# A nanobody against a HalOD1 output domain

Our target was the HalOD1 output domain-containing protein from Halostella.

Target sequence: MNCLQSPNETADGDDLVVRIAERVAEADGVDPMALPPLAEVLDADLLERLLDSADTSVSVGFEYHGHTVVVCGEGEIQLK

Starting nanobody, numbered sequentially along the chain: EVQLVESGGGLVQAGGSLRLSCVASGIPISSSPKAWYRQPPGNERDWVATIIQNMMVYADSVKGRFTVSRDNAKNTLYLQMNSLEPEDTATYYCWDGETEIWGQGTLVTVSS

This is the structural model for those sequences.
């Protein structure tokens, strides 16, 4: 299974970063602008390259603002 | 000398859990990407999970069931395996991405 952004959709390079921040902010009941920038926690370009691999479907996990965040190759975001 | 030594393998019932350990010597566990691979009986070695920087990357076949982590104070890489299935039966290997050194492996057998 490929990236959530599908073959026919052009994605802004920051859509995933925004969606992660929004999900974490929603879980904590805060404004996304109150969270530390995701770039201070991880290399967002590396995250996107790992998820965009055409050869395998992978999941990427990391810690952000007290949550374990898991992102799959389809772009689905889960909080643990 | 750089060494990776796996432990924690064994026989477990389907649905069970195991935690594998990989103790590194001669290289910090945090200094470069580290990975777990597995080789099912009679098959090629397959990638399972990687820890790189502060991200944990998983093959689709193990997502949601396996967790890779590390403890820098103990210089140890871990693989927590939950909800084990018979197809998870394999020898599990630790691998360092900088030196390209493998451990000797630890056998996990999952019975139905």
């Amino acid at each position: 299974m490929n990236c959530l952004q599908s073959p026919n959709e052009t994605a802004d390079g920051d859509d995933l970063v925004v969606r992660i921040a929004e999900r974490v902010a929603e879980a904590d009941g805060v404004d996304p602008m109150a969270l530390p920038p995701l770039a201070e926690v991880l290399d967002a370009d590396l995250l996107e390259r790992l998820l965009d691999s055409a050869d395998t479907s992978v999941s990427v996990g990391f810690e952000y603002h007290g949550h374990t965040v898991v992102v799959c190759g389809e772009g689905e975001i889960q909080l643990k | 000398e750089v060494q990776l030594v796996e432990s924690g393998g064994g026989l477990v019932q389907a649905g069970g859990s195991l935690r594998l350990s990989c103790v590194a010597s001669g290289i910090p566990i945090s200094s470069s990407p580290k990975a777990w691979y597995r080789q099912p009986p009679g098959n090629e070695r397959d990638w399972v999970a990687t820890i790189i920087q502060n991200m944990m990357v998983y093959a689709d076949s193990v997502k949601g069931r396996f967790t890779v982590s590390r403890d820098n104070a103990k210089n140890t890489l871990y693989l927590q395996m939950n909800s084990l299935e018979p197809e998870d039966t394999a020898t599990y290997y630790c691998w360092d991405g900088e030196t390209e050194i493998w451990g000797q492996g630890t056998l996990v057998t999952v019975s139905s």

Every structure and every change in binding here was predicted by computer, and none was measured.

## CDR2, from the target's helices to its strand

We began with N54S in the binder's CDR2, where Asn54 made a hydrogen bond to the backbone of the target's Val41. The result was a predicted loss, so the starting design remained our baseline, the best design so far. The variant could not be placed reliably on the target, which left the cause open.

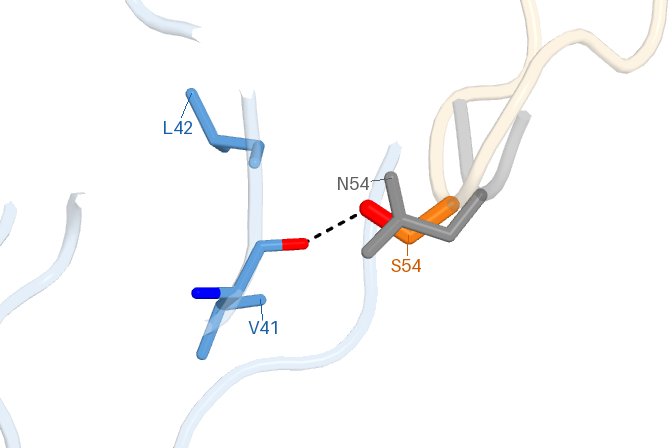
N54S beside the target's Val41 and Leu42, with the old side chain in gray, the new one in orange and target residues in blue. Only one of the repeated predictions is pictured each time, with dashes for its possible hydrogen bonds; the text goes by what most predictions agree on, which may be fewer bonds.

Next door, Q53R replaced a glutamine that only grazed the target's Asp43 and Leu46. Here the predicted loss was large. No trustworthy complex emerged, so we cannot say why, but a nearby aspartate was evidently not enough to make arginine welcome.

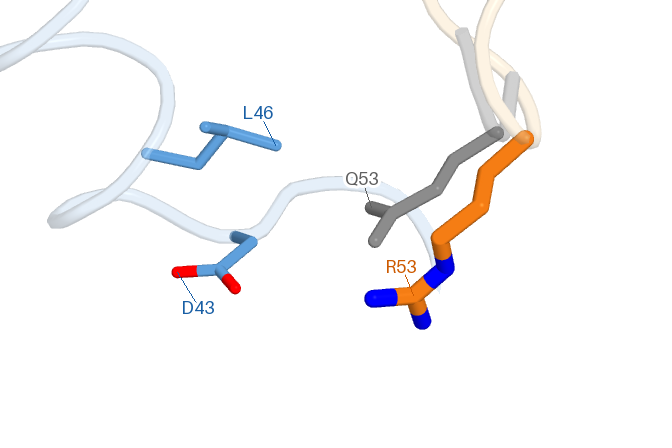
Q53R with the target's Asp43 and Leu46.

The third step was M56T, at a residue whose backbone was hydrogen-bonded to that of the target's Gly61. It too brought a large predicted loss, with no clear binding arrangement. Threonine has the same backbone groups as methionine, so that bond alone offered no explanation.

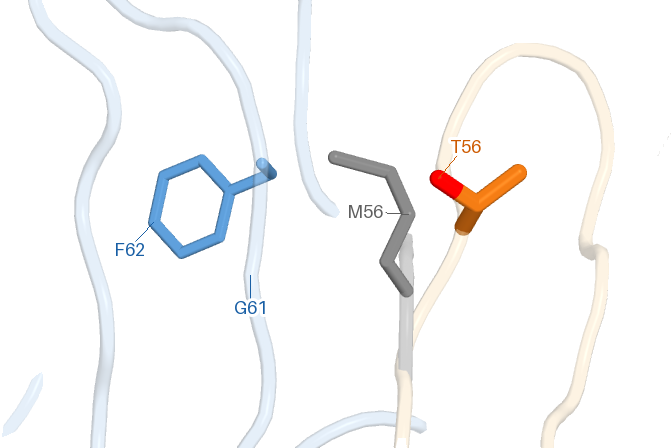
M56T near the target's Gly61 and Phe62.

Then N54S was paired with A59T. Asn54 had its bond to the target's Val41, while Ala59 lightly touched the target's Ser57. Predicted binding was essentially unchanged, and we kept the baseline. This time Ser54 made the bond to Val41, and Thr59 brushed Ser57 much as alanine had. Those contacts did not reveal why the pair fared better than N54S alone.

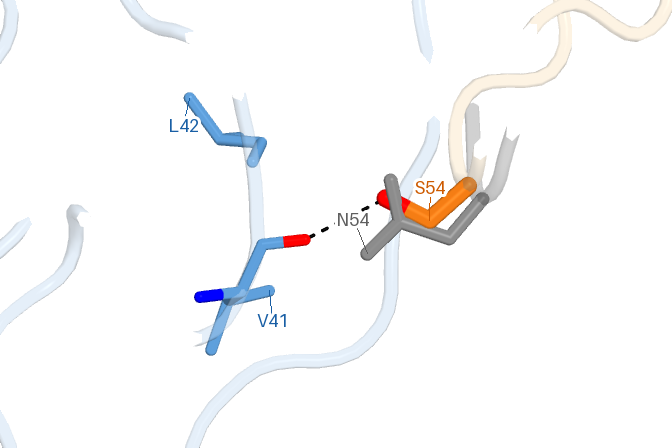
N54S with the target's Val41 and Leu42.

The following step combined N54V, again at the asparagine bonded to the target's Val41, with Y58W, at a tyrosine paired backbone to backbone with the target's Ser59. Together they gave a predicted gain, and both entered the baseline.

Val54 traded the hydrogen bond for nonpolar contact with the target's Leu42. Trp58 kept the backbone bond and laid its broad ring over the target's Ser59, Val60 and Gly61. Burying more nonpolar surface may have helped, although this step could not separate the two substitutions.

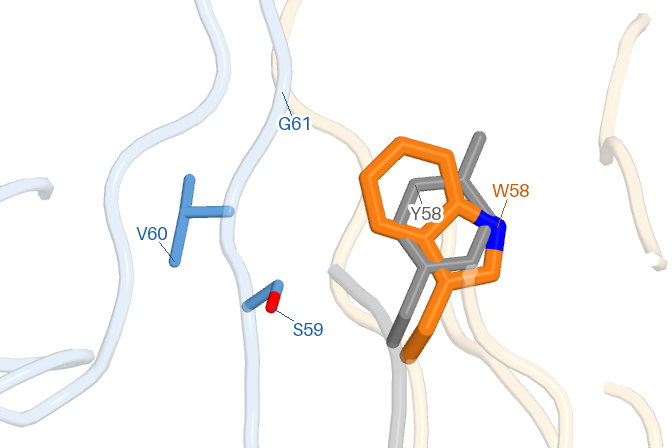
Y58W alongside the target's Ser59, Val60 and Gly61.

## The hydrophobic patch between helix and strand

The binder's Val57 rested against the target's Leu50, Val58 and Val60, where a helix meets a strand. Substituting it, in V57M, produced a predicted loss. Methionine still reached Leu50 and Val58 but gave up Val60, and the binder's Ile52 came away from the target's Leu46. The longer chain probably fitted this patch less well and disturbed the packing nearby.

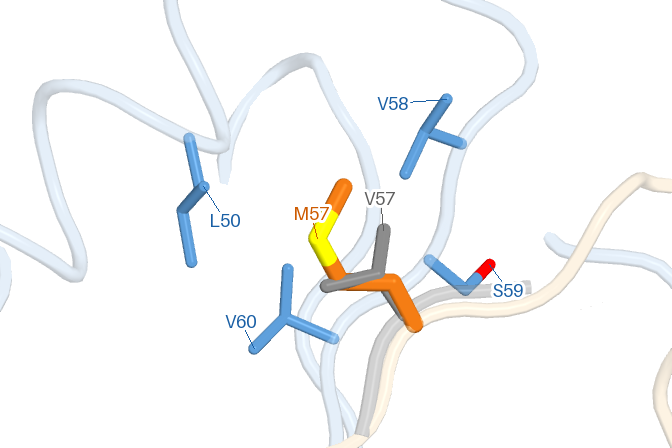
V57M among the target's Leu50, Val58, Ser59 and Val60.

V54W and V57P then changed two valines at once, the first lying against the target's Leu42 and the second in that same patch. A large predicted loss followed, and there was no dependable structure to inspect. Tryptophan may have been too bulky, or proline, which lacks a backbone NH, may have distorted the stretch that paired with the target's strand.

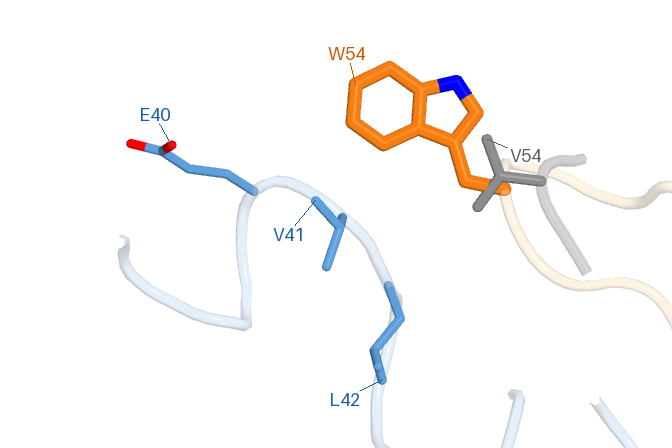
V54W near the target's Glu40, Val41 and Leu42.

What about a smaller side chain facing the target's Leu50, Val58 and Val60? V57A came out as a predicted loss. Alanine no longer reached Leu50 and only skimmed the target's Val58, Ser59 and Val60. With both a longer and a shorter residue doing worse, valine seemed well matched to the space.

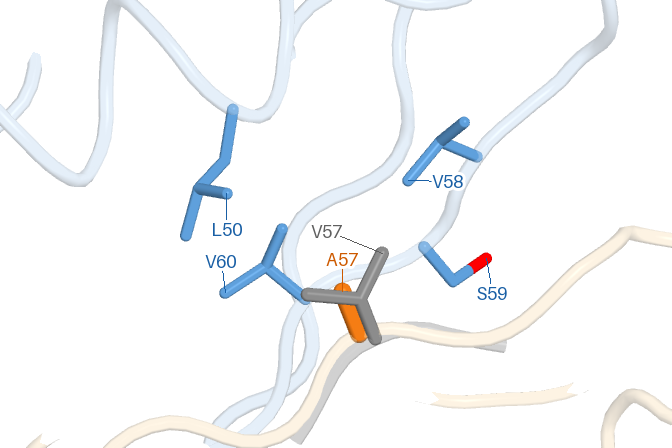
V57A with the target's Leu50, Val58, Ser59 and Val60.

## Along the target's strand

With M56R we returned to the methionine whose backbone paired with the target's Gly61. This was a predicted gain, and Arg56 joined Val54 and Trp58 in the baseline. Arginine preserved the backbone bond and added a salt bridge to the target's Glu63, while the binder's Trp58 picked up contact with the target's Val70. The likely advantage was a positive charge on a chain long enough to reach that glutamate.

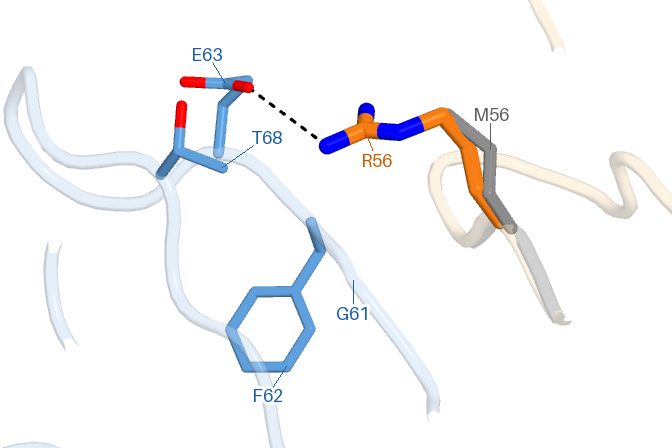
M56R with the target's Gly61, Phe62, Glu63 and Thr68.

Next, W58T replaced the ring that now covered the target's Ser59, Val60, Gly61 and Val70. The prediction stayed about level, and Trp58 remained in the baseline. Threonine retained only the backbone bond to Ser59. So the ring's extensive packing may have been worth less than it looked, or threonine's preference for strands may have made up the difference.

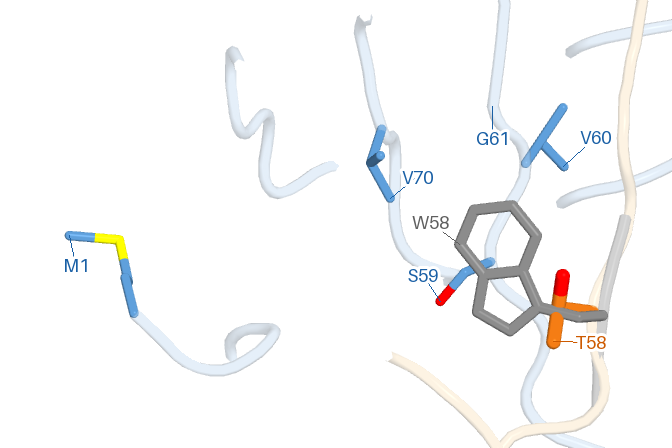
W58T with target residues including Ser59, Val60, Gly61 and Val70.

R56S and W58M came together, replacing the arginine paired with the target's Glu63 and the tryptophan lying across its strand. The outcome was a predicted loss. Both backbone bonds survived, and Ser56 added a hydrogen bond to the backbone of the target's Gly61, but the salt bridge and ring packing were gone. Since the ring had just proved replaceable, the salt bridge was the likelier cause, though Met58 could have contributed.

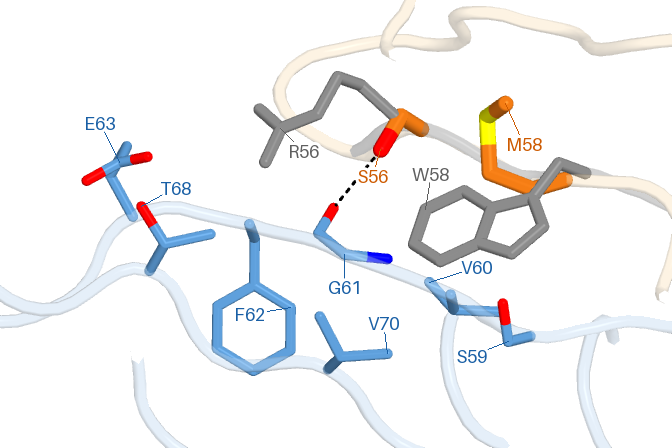
R56S and W58M along the target's Ser59 to Glu63, with its Thr68 and Val70.

Another pair, Q53H and R56K, changed a glutamine that by now leaned on the target's Leu46, along with the arginine that reached its Glu63. We saw a predicted loss again. His53 found no consistent partner, and Lys56 held the backbone bond to the target's Gly61 without forming the salt bridge. Charge alone may not replace arginine's reach and hydrogen-bonding geometry, but the missing Leu46 contact could also have mattered.

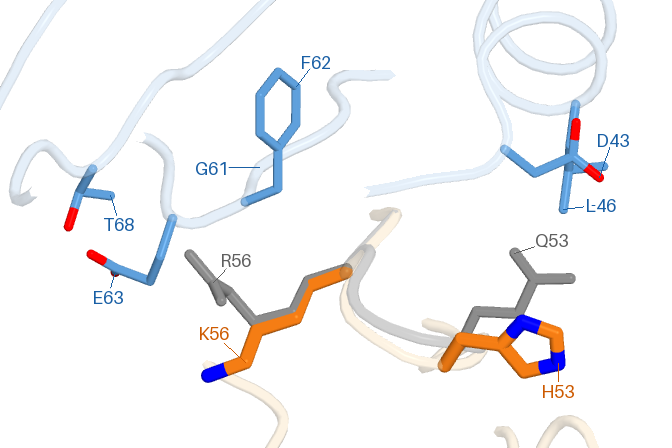
Q53H and R56K with target residues including Asp43, Leu46, Gly61 and Glu63.

## The helical face and the ends of the strand

The binder's Ile52 sat against Leu46 on a target helix. I52F led to a large predicted loss, and the nanobody's position became uncertain. Both side chains are hydrophobic, so shape was the plausible problem: a rigid ring may not fit where a compact, branched chain did.

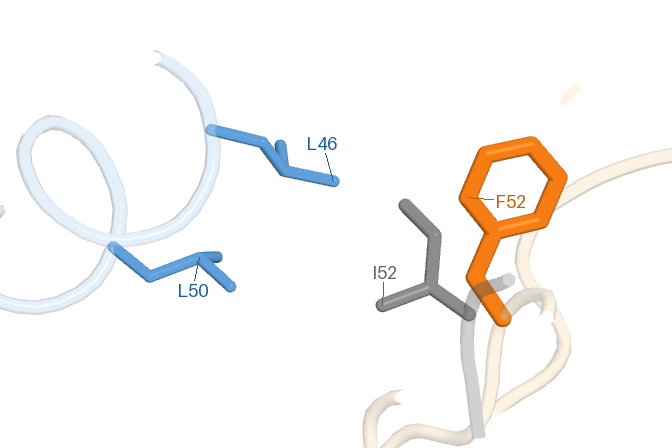
I52F facing the target's Leu46 and Leu50.

Back on the strand, R56T and W58N replaced the partner of the target's Glu63 and the ring that extended to its Val70. This step registered a predicted loss. Thr56 and Asn58 kept just their backbone bonds, to the target's Gly61 and Ser59. As with serine and methionine earlier, strand pairing alone apparently could not match the baseline.

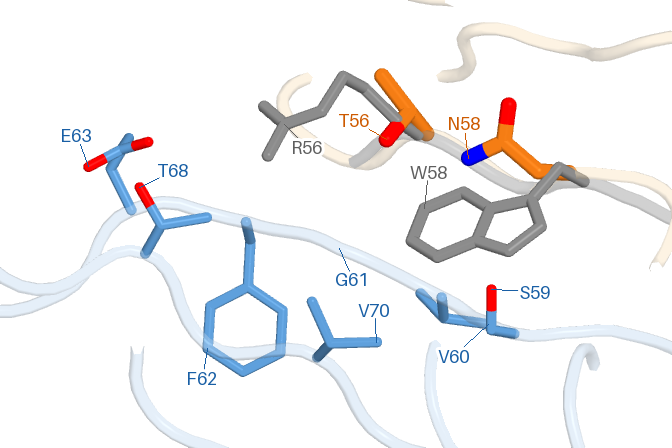
R56T and W58N with target residues including Ser59, Gly61, Glu63 and Val70.

V54L added one carbon to the side chain touching the target's Leu42. That meant a predicted loss. Leucine settled on the target's Val41 instead, and the binder's neighboring Met55 lost contact with the target's Leu50. The extra length may have nudged this part of CDR2 out of place.

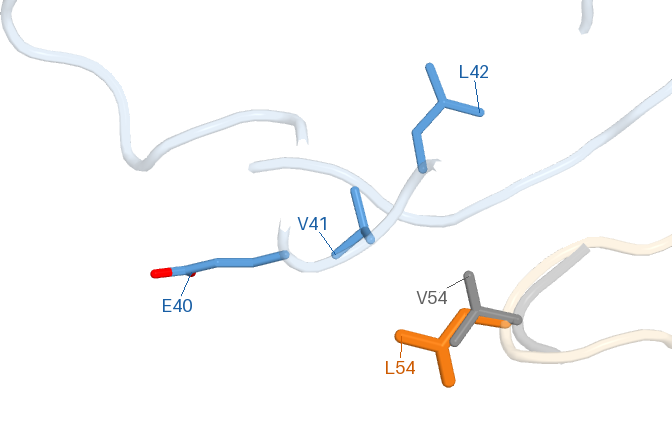
V54L beside the target's Glu40, Val41 and Leu42.

A59G removed the methyl group from a residue that had only glancing contact with the target's Ser57. It yielded a predicted gain and was carried into the baseline. Gly59 itself just brushed the target's Ser57 and Val58, but the binder's Arg56 now also nestled against the target's Gly61. Glycine's small size or backbone freedom may have let the paired strands settle together more comfortably.

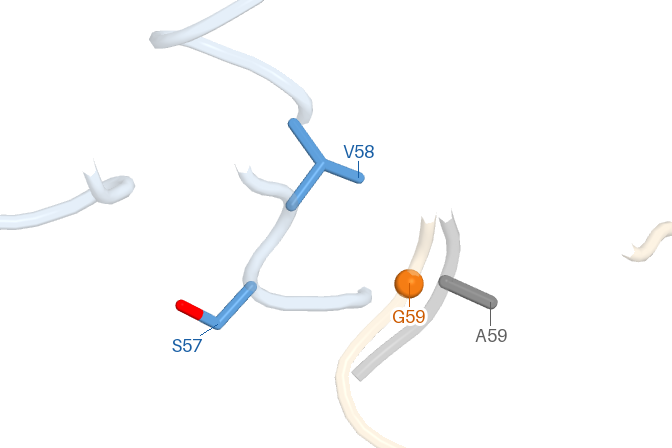
A59G next to the target's Ser57 and Val58.

I52Y put tyrosine in place of the isoleucine touching the target's Leu46. The predicted loss was large. Tyr52 still contacted Leu46, but the binder's Met55 lost its packing against the target's Phe62, as did Arg56 against the target's Gly61. Taken with phenylalanine, this suggested that an aromatic ring here crowded the interface and loosened neighboring contacts.

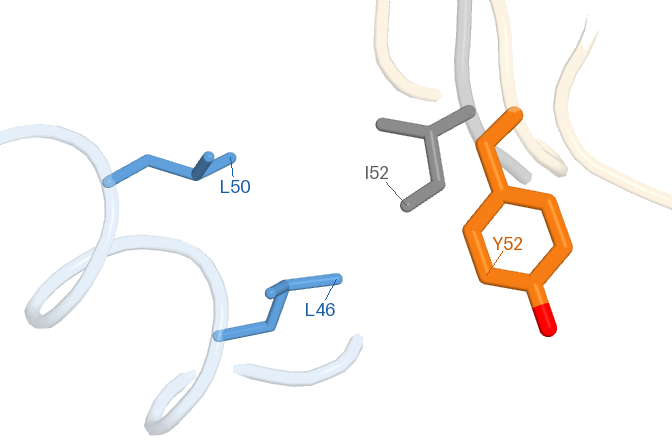
I52Y facing the target's Leu46 and Leu50.

## The whole interface

The best design carried N54V, M56R, Y58W and A59G. It showed a large predicted gain over the start, and its interface was modelled with confidence.

Final sequence: EVQLVESGGGLVQAGGSLRLSCVASGIPISSSPKAWYRQPPGNERDWVATIIQVMRVWGDSVKGRFTVSRDNAKNTLYLQMNSLEPEDTATYYCWDGETEIWGQGTLVTVSS

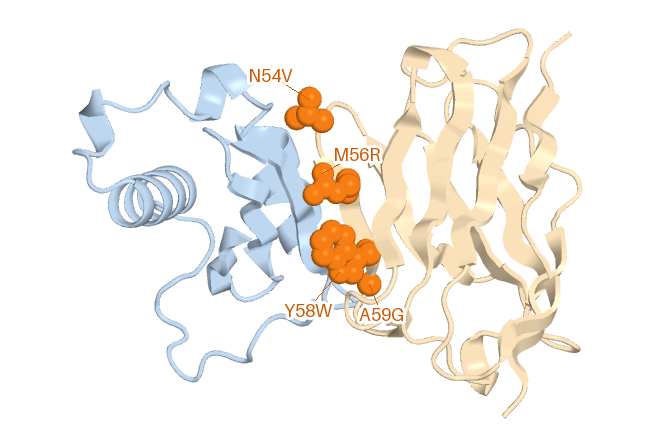
The final complex, with the target in pale blue, the binder in pale orange and side chains that differ from the start as orange spheres.

So what did this target want? The predictions favored a binder that paired with its strand, through backbone bonds from the binder's Arg56, Trp58 and Asp60 to the target's Gly61, Ser59 and Ser57, respectively. Arginine was the preferred residue at binder position 56, where it reached the target's Glu63. Position 58 accepted tryptophan or threonine, and position 59 did best with glycine.

Beside that strand, the predictions favored compact, branched hydrophobic side chains: Ile52 on the target's Leu46, Val54 on its Leu42, and Val57 on its Leu50, Val58 and Val60. The binder's Met55 touched a broad hydrophobic surface formed by the target's Leu42, Leu46, Leu47, Leu50, Val60 and Phe62, and framework Trp47 met the target's Val58, though neither binder residue was varied.

The predictions argued against aromatic rings at binder position 52, arginine at 53, leucine at 54, methionine or alanine at 57, and combinations that gave up the salt bridge from 56. On this surface, a close fit appeared to count for more than added bulk.